Shaping a minibinder for a DUF3168 domain-containing protein

The starting design is a 69-residue minibinder whose three helices and long loop lie against a largely β-strand surface of its target, a DUF3168 domain-containing protein from an unclassified Thermoanaerobacterium. All structures and binding effects here are model predictions, not experimental findings.

Target sequence: MSNIYELIYNTLISLGYPVREQGTFGNTEMLPETFITYQIINETNDTHYDNKIASTTTRVQLVLYSKKPAIKQSADQLFRSVMLPAGFLRVSGRDLPFNQDTGHYGYTSDYIFYKEE

Starting binder: DKTKEELLQELYEVQQQMDEYYEKYGDNLPYGYPFDETDRKLMKRIIRIIRKLVRAGATIEEMDDAFDQ

Modelled complex:
């Protein structure tokens, strides 16, 4: 059984673009034309009266960056195409401002993974 | 005592509220950092609705289809 970090990475990499945890691209690193970042925002537990975990919820924030606006415009559909089959549910999404310094359009979306224990 | 269909409608409505909330901040909403009290309240509500839906037998596809209404 893979942990949630492995599940997120393996799910996203199947789209065929570079995938990294947010903040791991260096300042001198050349950015790909299209790439994806993820960050786990939090994990929330629901417990039984005996303090045993009844369920867990993990929230992950995804971003697709692309120099091609058509790829950014399809980002929601791209994310849904891999995240939903992997058991995630989309809870939000929005465009990011165009980054004039790098030339990337951006789309961000939050997903949750709910697991009964 | 809500039905699965009522819960799916509530899920759709809360997801729209999340989208509207984040849209109004435009460039100022940080990503990758903890969100404010409004976000926490909306997420608690979403998680509660999802738990009820899962226990009522809803699939991921059904819950995603509610978003597209």
């Amino acid at each position: 059984m893979s942990n949630i970090y492995e599940l997120i990475y393996n799910t996203l990499i199947s789209l065929g673009y570079p995938v990294r945890e947010q903040g791991t691209f260096g300042n001198t690193e050349m950015l790909p034309e299209t790439f994806i970042t993820y960050q786990i925002i939090n994990e929330t537990n629901d417990t039984h009266y005996d303090n045993k975990i009844a369920s867990t919820t993990t929230r992950v924030q995804l971003v697709l960056y692309s120099k091609k606006p058509a790829i950014k415009q399809s980002a929601d559909q791209l994310f849904r195409s891999v995240m939903l089959p992997a058991g995630f549910l989309r809870v939000s999404g929005r465009d990011l401002p165009f980054n004039q310094d790098t030339g990337h359009y951006g789309y961000t979306s939050d997903y949750i993974f709910y697991k009964e224990e | 005592d809500k039905t699965k269909e009522e819960l799916l409608q509530e899920l759709y409505e809360v997801q729209q509220q999340m989208d509207e909330y984040y849209e109004k901040y435009g460039d100022n909403l940080p990503y990758g950092y903890p969100f404010d009290e409004t976000d926490r309240k909306l997420m608690k509500r979403i998680i509660r609705i999802i738990r009820k839906l899962v226990r009522a037998g809803a699939t991921i596809e059904e819950m995603d289809d509610a978003f597209d209404q």

Helix 1 runs past target Arg90 and Ser92, and the loop reaches target Ile41. Helix 2 covers target Val91, Ile112 and Tyr114, while helix 3 meets target Leu84 and Leu89. Every swap is in the binder, and each mutant is built on and compared with the running best, initially the starting design.

What does Asp64 to Gln do in helix 3, where the aspartate pairs with target Arg80 and touches Leu84? The swap is expected to help and is kept. Glutamine gives up the salt bridge but lies against target Leu84, Leu89 and Arg90, hydrogen bonding to the Arg90 backbone. A longer, neutral side chain probably suits this partly nonpolar spot.

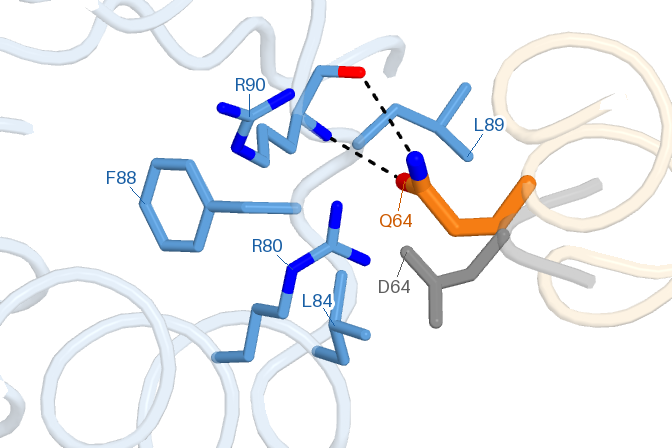
Asp64 to Gln near target Arg80, Leu84, Leu89 and Arg90, with the old side chain gray, the new one orange and target residues blue. In every panel, a dashed line is a polar contact in that particular model; the description keeps to bonds found in a majority of the models.

How does Arg55 to Phe fare, replacing helix 2's salt bridge to target Glu116? This is a predicted loss. The ring finds no lasting partner, and likely offers little to an acidic patch.

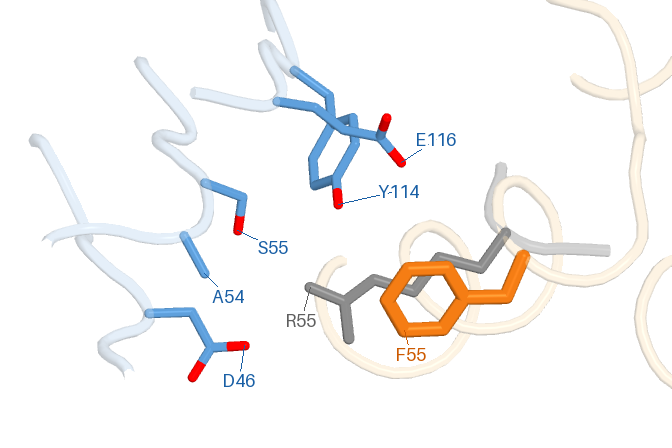
Arg55 to Phe near target Asp46, Tyr114 and Glu116.

What about Met43 to Asp with Arg51 to Phe? In helix 2, Met43 touches target Arg59, Val91 and Ile112, while Arg51 pairs with target Asp46 and leans on Tyr114. The mutant is expected to be a weaker binder. Asp43 bonds to target Asn42 and Arg59 but abandons the nonpolar contacts, and Phe51 retains only target Tyr114. Either change could be responsible.

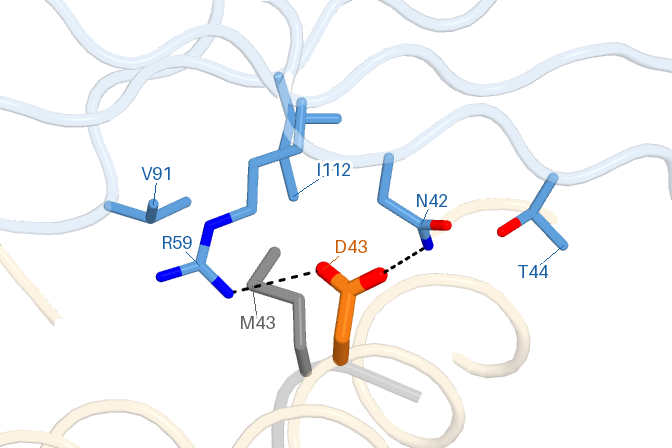
Met43 to Asp near target Asn42, Arg59, Val91 and Ile112.

What follows from Leu29 to Tyr and Met63 to Lys? The loop leucine grazes target Arg94, and the helix 3 methionine rests on target Leu89. Together they are expected to hurt. Tyr29 adds a backbone hydrogen bond to target Arg94, and Lys63 still meets target Leu89. A charge beside that leucine may be costly, though the swaps are not separated.

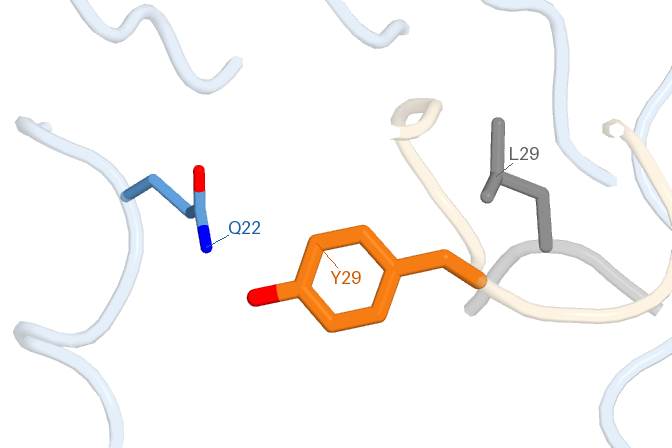
Leu29 to Tyr near target Gln22, with the old binder laid onto the new pose.

How do Met18 to Ser, Asp39 to Tyr and Asp68 to Leu combine? Met18 in helix 1 brushes target Val91, while the aspartates, in helices 2 and 3, pair with target Arg59 and Arg80 respectively. The predicted loss is large. The pose shifts, both salt bridges vanish and the new side chains make little contact. Removing acids that face arginines is a plausible cause.

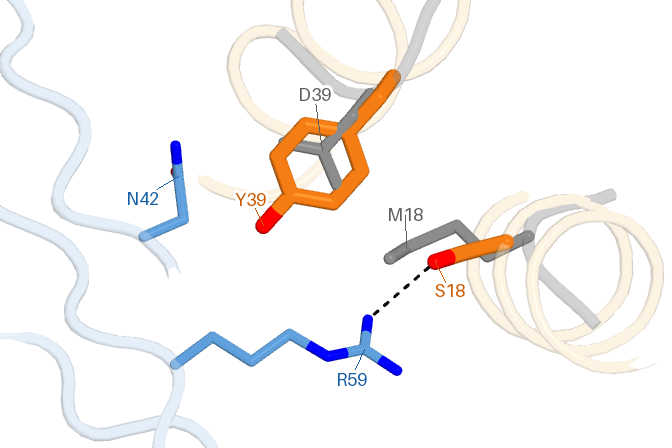
Asp39 to Tyr and Met18 to Ser near target Asn42 and Arg59, with the old binder laid onto the new pose.

Does Phe35 to Leu matter, where the loop rests on target Ile41? Predicted binding is about the same, and Phe35 stays. Leucine loses the contact, suggesting that it contributes little.

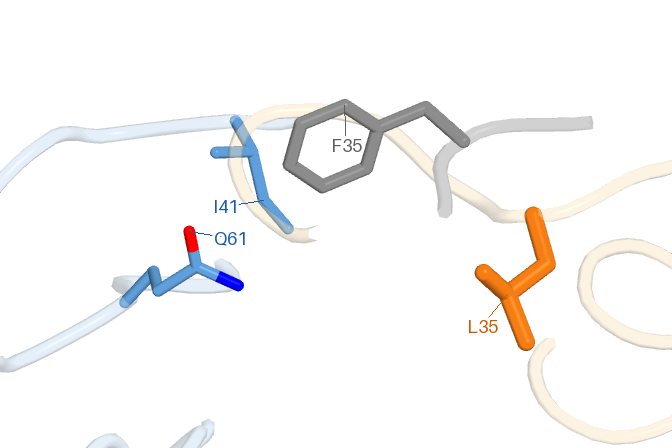
Phe35 to Leu near target Ile41 and Gln61.

What comes of Gln15 to Lys, Met43 to Phe and Ile60 to Phe? Gln15 in helix 1 hydrogen bonds to the target's Val91 backbone, Met43 touches target Arg59, Val91 and Ile112, and Ile60 in helix 3 meets target Gly87 and Leu89. This is a predicted gain, and all three swaps join the running best. Lys15 loses the hydrogen bond, Phe43 keeps methionine's partners, and Phe60 also reaches target Leu84 and Phe88. Broader nonpolar coverage may explain the gain, but no swap can claim it alone.

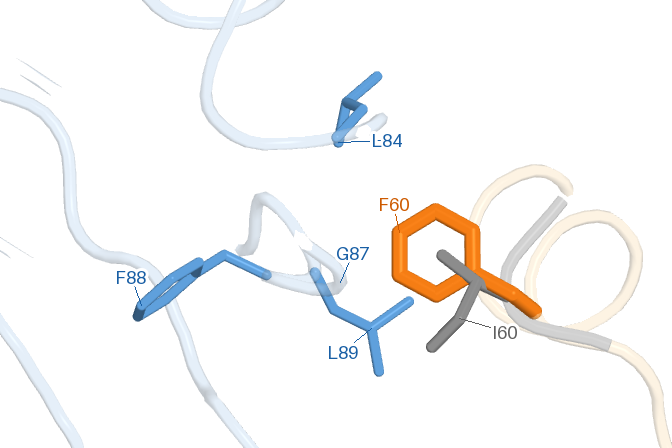
Ile60 to Phe near target Leu84, Gly87, Phe88 and Leu89.

What happens with Met18 to Arg and Phe43 to Ser? Both old residues touch target Val91, and Phe43 also covers target Arg59 and Ile112. The mutant is expected to be a much weaker binder. Arg18 hydrogen bonds to the target's Val91 backbone and Ser43 to target Arg59. As with Asp43, polar bonds seem a poor trade for nonpolar cover, although Arg18 may share the blame.

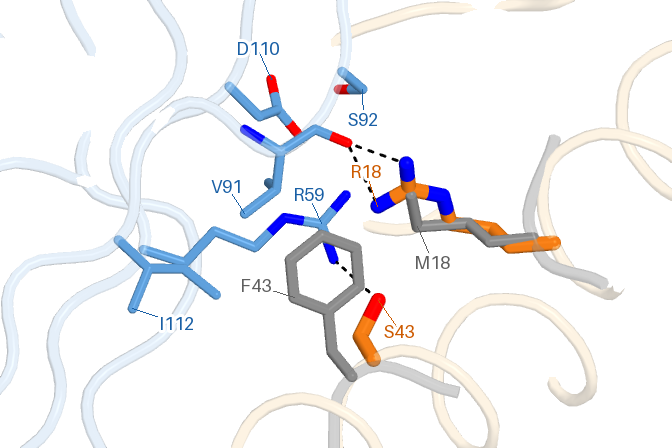
Phe43 to Ser and Met18 to Arg near target Arg59, Val91, Ser92 and Ile112.

How does Gly32 to Asp with Gln64 to Arg turn out? The loop glycine's backbone bonds to target Arg94, while Gln64 touches target Leu84 and Leu89 and bonds to the Arg90 backbone. The pair is expected to hurt badly. Both hydrogen bonds disappear, though Arg64 keeps the leucine contacts. The loop may need glycine's flexibility, or Arg64 may be repelled by nearby target arginines.

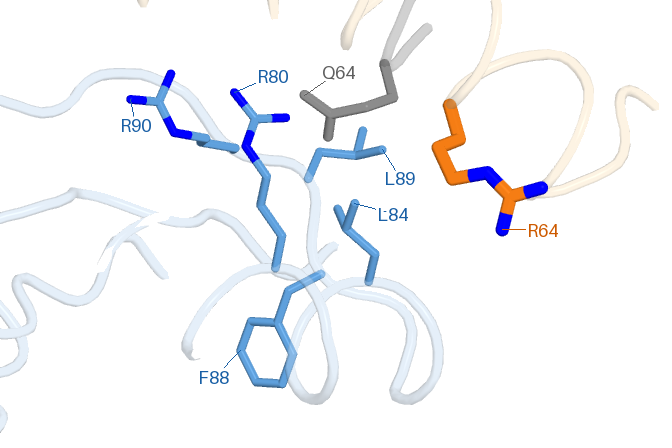
Gln64 to Arg near target Arg80, Leu84, Leu89 and Arg90.

What is the effect of Asp36 to Leu, at a loop position with no steady target contact? A large loss is predicted. Leucine has no steady partner either, so the contacts do not explain it. Aspartate may stabilize the binder's own structure just before helix 2.

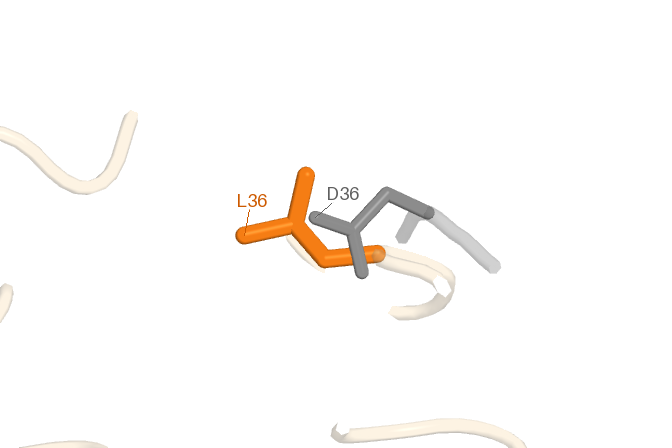
Asp36 to Leu, with no target residue close enough to draw.

What about Arg55 to Lys, with the arginine now bridging target Asp46 and Glu116? Little change is predicted, and Arg55 remains. Lysine only brushes target Asp46. Given the loss with phenylalanine, a positive or polar side chain may matter more than particular salt bridges.

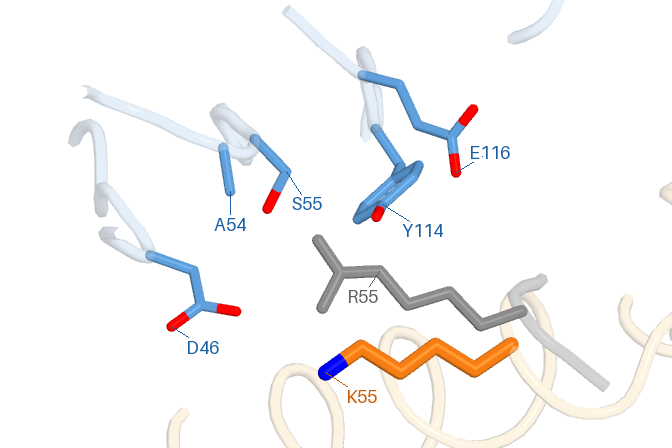
Arg55 to Lys near target Asp46 and Glu116.

Where do Ile46 to Val, Val54 to Ala and Phe67 to Met lead? In helix 2, Ile46 skims target Val91 and Ile112, and Val54 touches target Tyr114; in helix 3, Phe67 meets target Leu89 and Val91. The mutant is expected to bind about equally well and is set aside. Val46 and Met67 keep only target Val91, and Ala54 still reaches target Tyr114. These positions appear to tolerate some nonpolar variation.

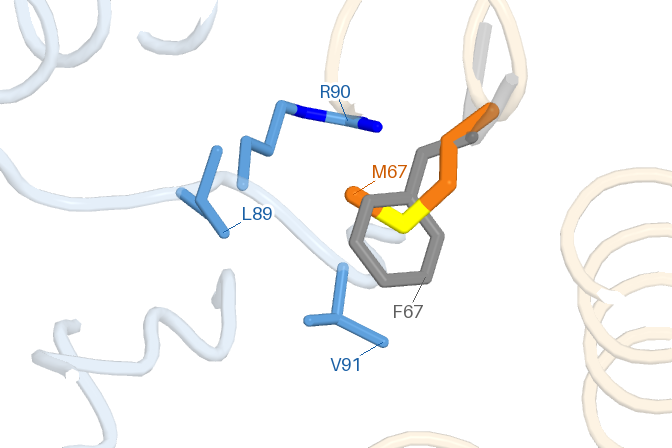
Phe67 to Met near target Leu89, Arg90 and Val91.

What do Asp27 to Asn and Val54 to Trp bring? Asp27, ending helix 1, grazes target Pro97, and Val54 sits against target Tyr114. Predicted binding hardly moves, so neither is kept. Asn27 makes only glancing contacts, and Trp54 finds no new partner, suggesting that extra bulk there buys little.

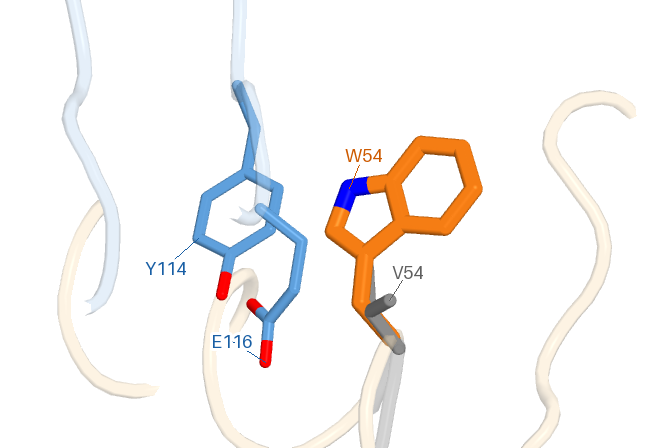
Val54 to Trp near target Tyr114 and Glu116.

How do Ile47 to Gln and Phe67 to Leu fare? Ile47 in helix 2 rests on target Thr57, and Phe67 on target Leu89 and Val91. The mutant is expected to be a stronger binder and becomes the running best. Gln47 hydrogen bonds to target Asn42 and to Thr57's side chain and backbone, and also touches target Ile112. Leu67 keeps phenylalanine's partners. Matching an amide to polar strand residues is the likely benefit, though Leu67 may contribute.

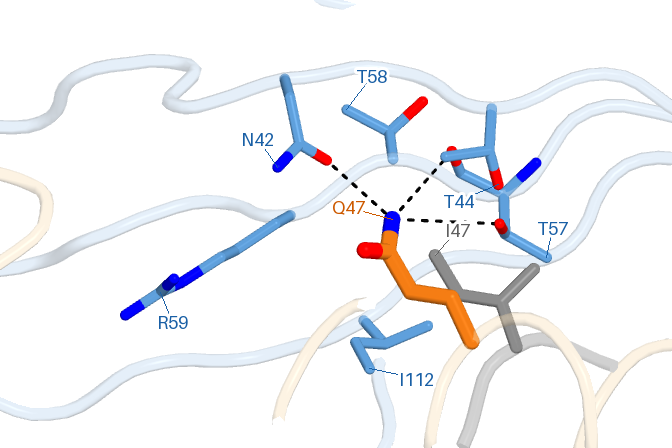
Ile47 to Gln near target Asn42, Thr57 and Ile112.

What does Asp39 to Glu do at the salt bridge with target Arg59? No real change is predicted, and Asp39 stays. Glutamate forms the same bridge, so charge seems to count more than length.

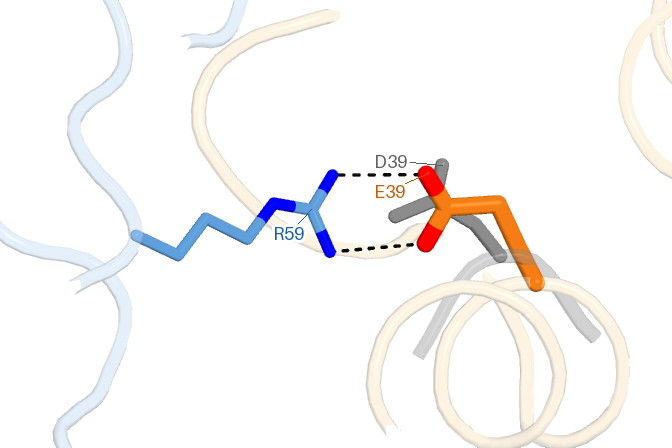
Asp39 to Glu beside target Arg59.

What results from Ile50 to Leu with Arg51 to His? Ile50 in helix 2 touches target Leu89 and Ile112, while Arg51 now hydrogen bonds to target Thr44 and lies against Asp46 and Tyr114. The swaps are expected to hurt. Leu50 keeps both partners, but His51 engages only target Tyr114, adding a hydrogen bond to it. Like Phe51, it may lack arginine's reach and charge, though leucine's shape could also matter.

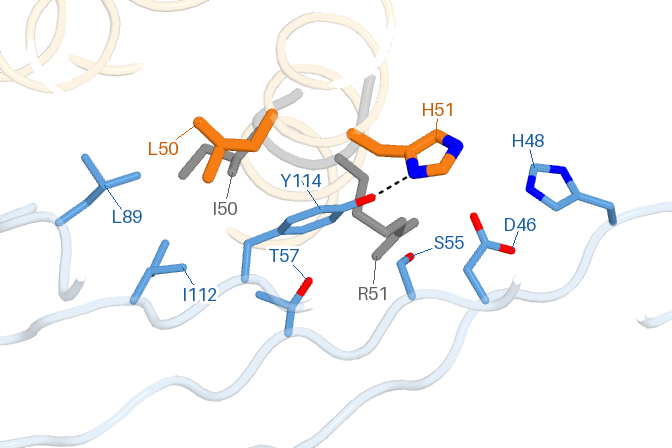
Arg51 to His and Ile50 to Leu near target Asp46, Leu89, Ile112 and Tyr114.

Does Asp27 to Gly change anything, where the aspartate now has no steady partner? Predicted binding stays level, and the swap is dropped. Glycine merely skims target Pro97, so this position seems peripheral.

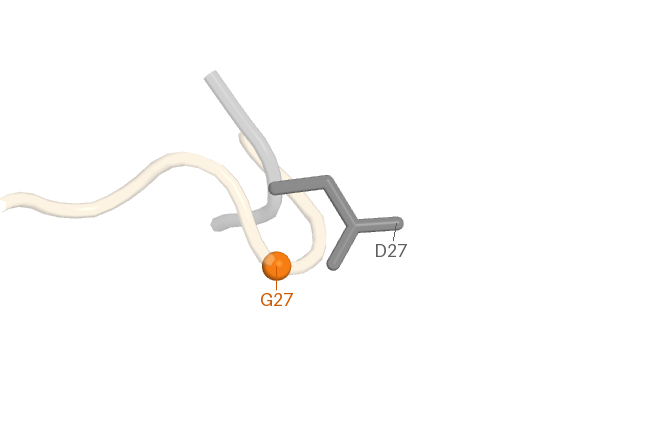
Asp27 to Gly, with no target residue close enough to draw.

What about Ile46 to Val, Met63 to Trp and Leu67 to Ala? Ile46 touches target Val91 and Ile112, Met63 target Leu89, and Leu67 target Leu89 and Val91. A large predicted loss follows. The binder's placement is too uncertain to read contacts from. Since Val46 is tolerated in another mutant, crowding by tryptophan or a gap left by alanine is the likelier cause.

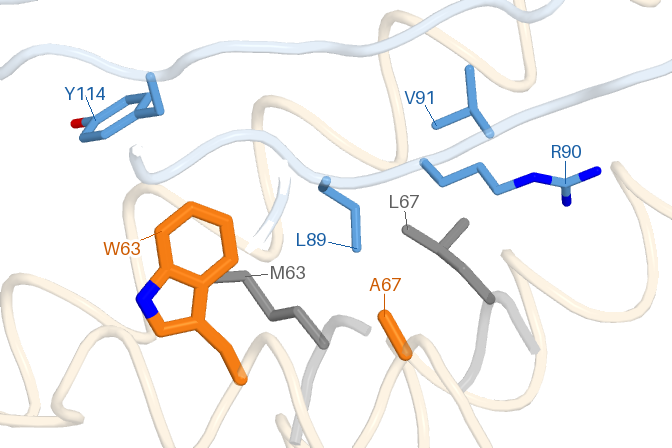
Leu67 to Ala and Met63 to Trp near target Leu89, Arg90 and Val91.

The best design overall carries Lys15, Phe43, Gln47, Phe60, Gln64 and Leu67. It has a confidently modelled interface and is expected to be a much stronger binder than the starting design.

Final binder: DKTKEELLQELYEVKQQMDEYYEKYGDNLPYGYPFDETDRKLFKRIQRIIRKLVRAGATFEEMQDALDQ

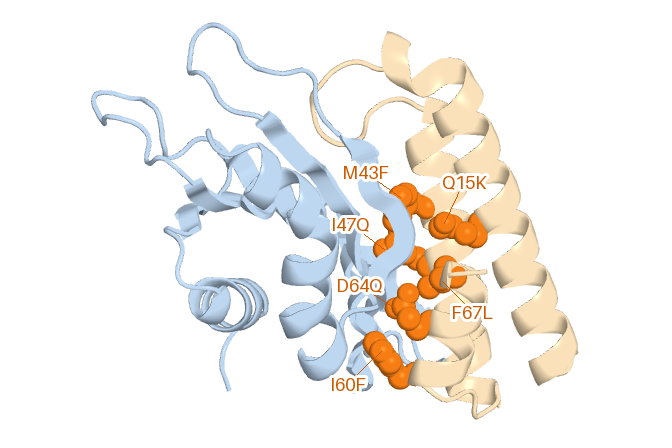
The whole final complex, with the target pale blue, the binder pale orange and side chains that differ from the start as orange spheres.

The predictions favor nonpolar cover over target Leu84, Leu89, Val91 and Ile112, supplied by phenylalanine at binder positions 43 and 60 and by medium-sized nonpolar residues at 46, 50, 63 and 67. Beside that patch, they favor glutamines that hydrogen bond, at 47 to target Asn42 and Thr57 and at 64 to the target's Arg90 backbone. Around the rim, they favor acids at 39 and 68 facing target Arg59 and Arg80, arginine at 51, and a positive residue at 55 near target Asp46 and Glu116. Binder positions 27, 35 and 54 look forgiving.

The clearest swaps to avoid are phenylalanine at binder position 55 and leucine at 36, each a predicted loss on its own. Combined swaps also argue, less firmly, against small polar residues at 43, rings at 51, positive charges at 63 or 64, tryptophan at 63, alanine at 67 and replacing Gly32.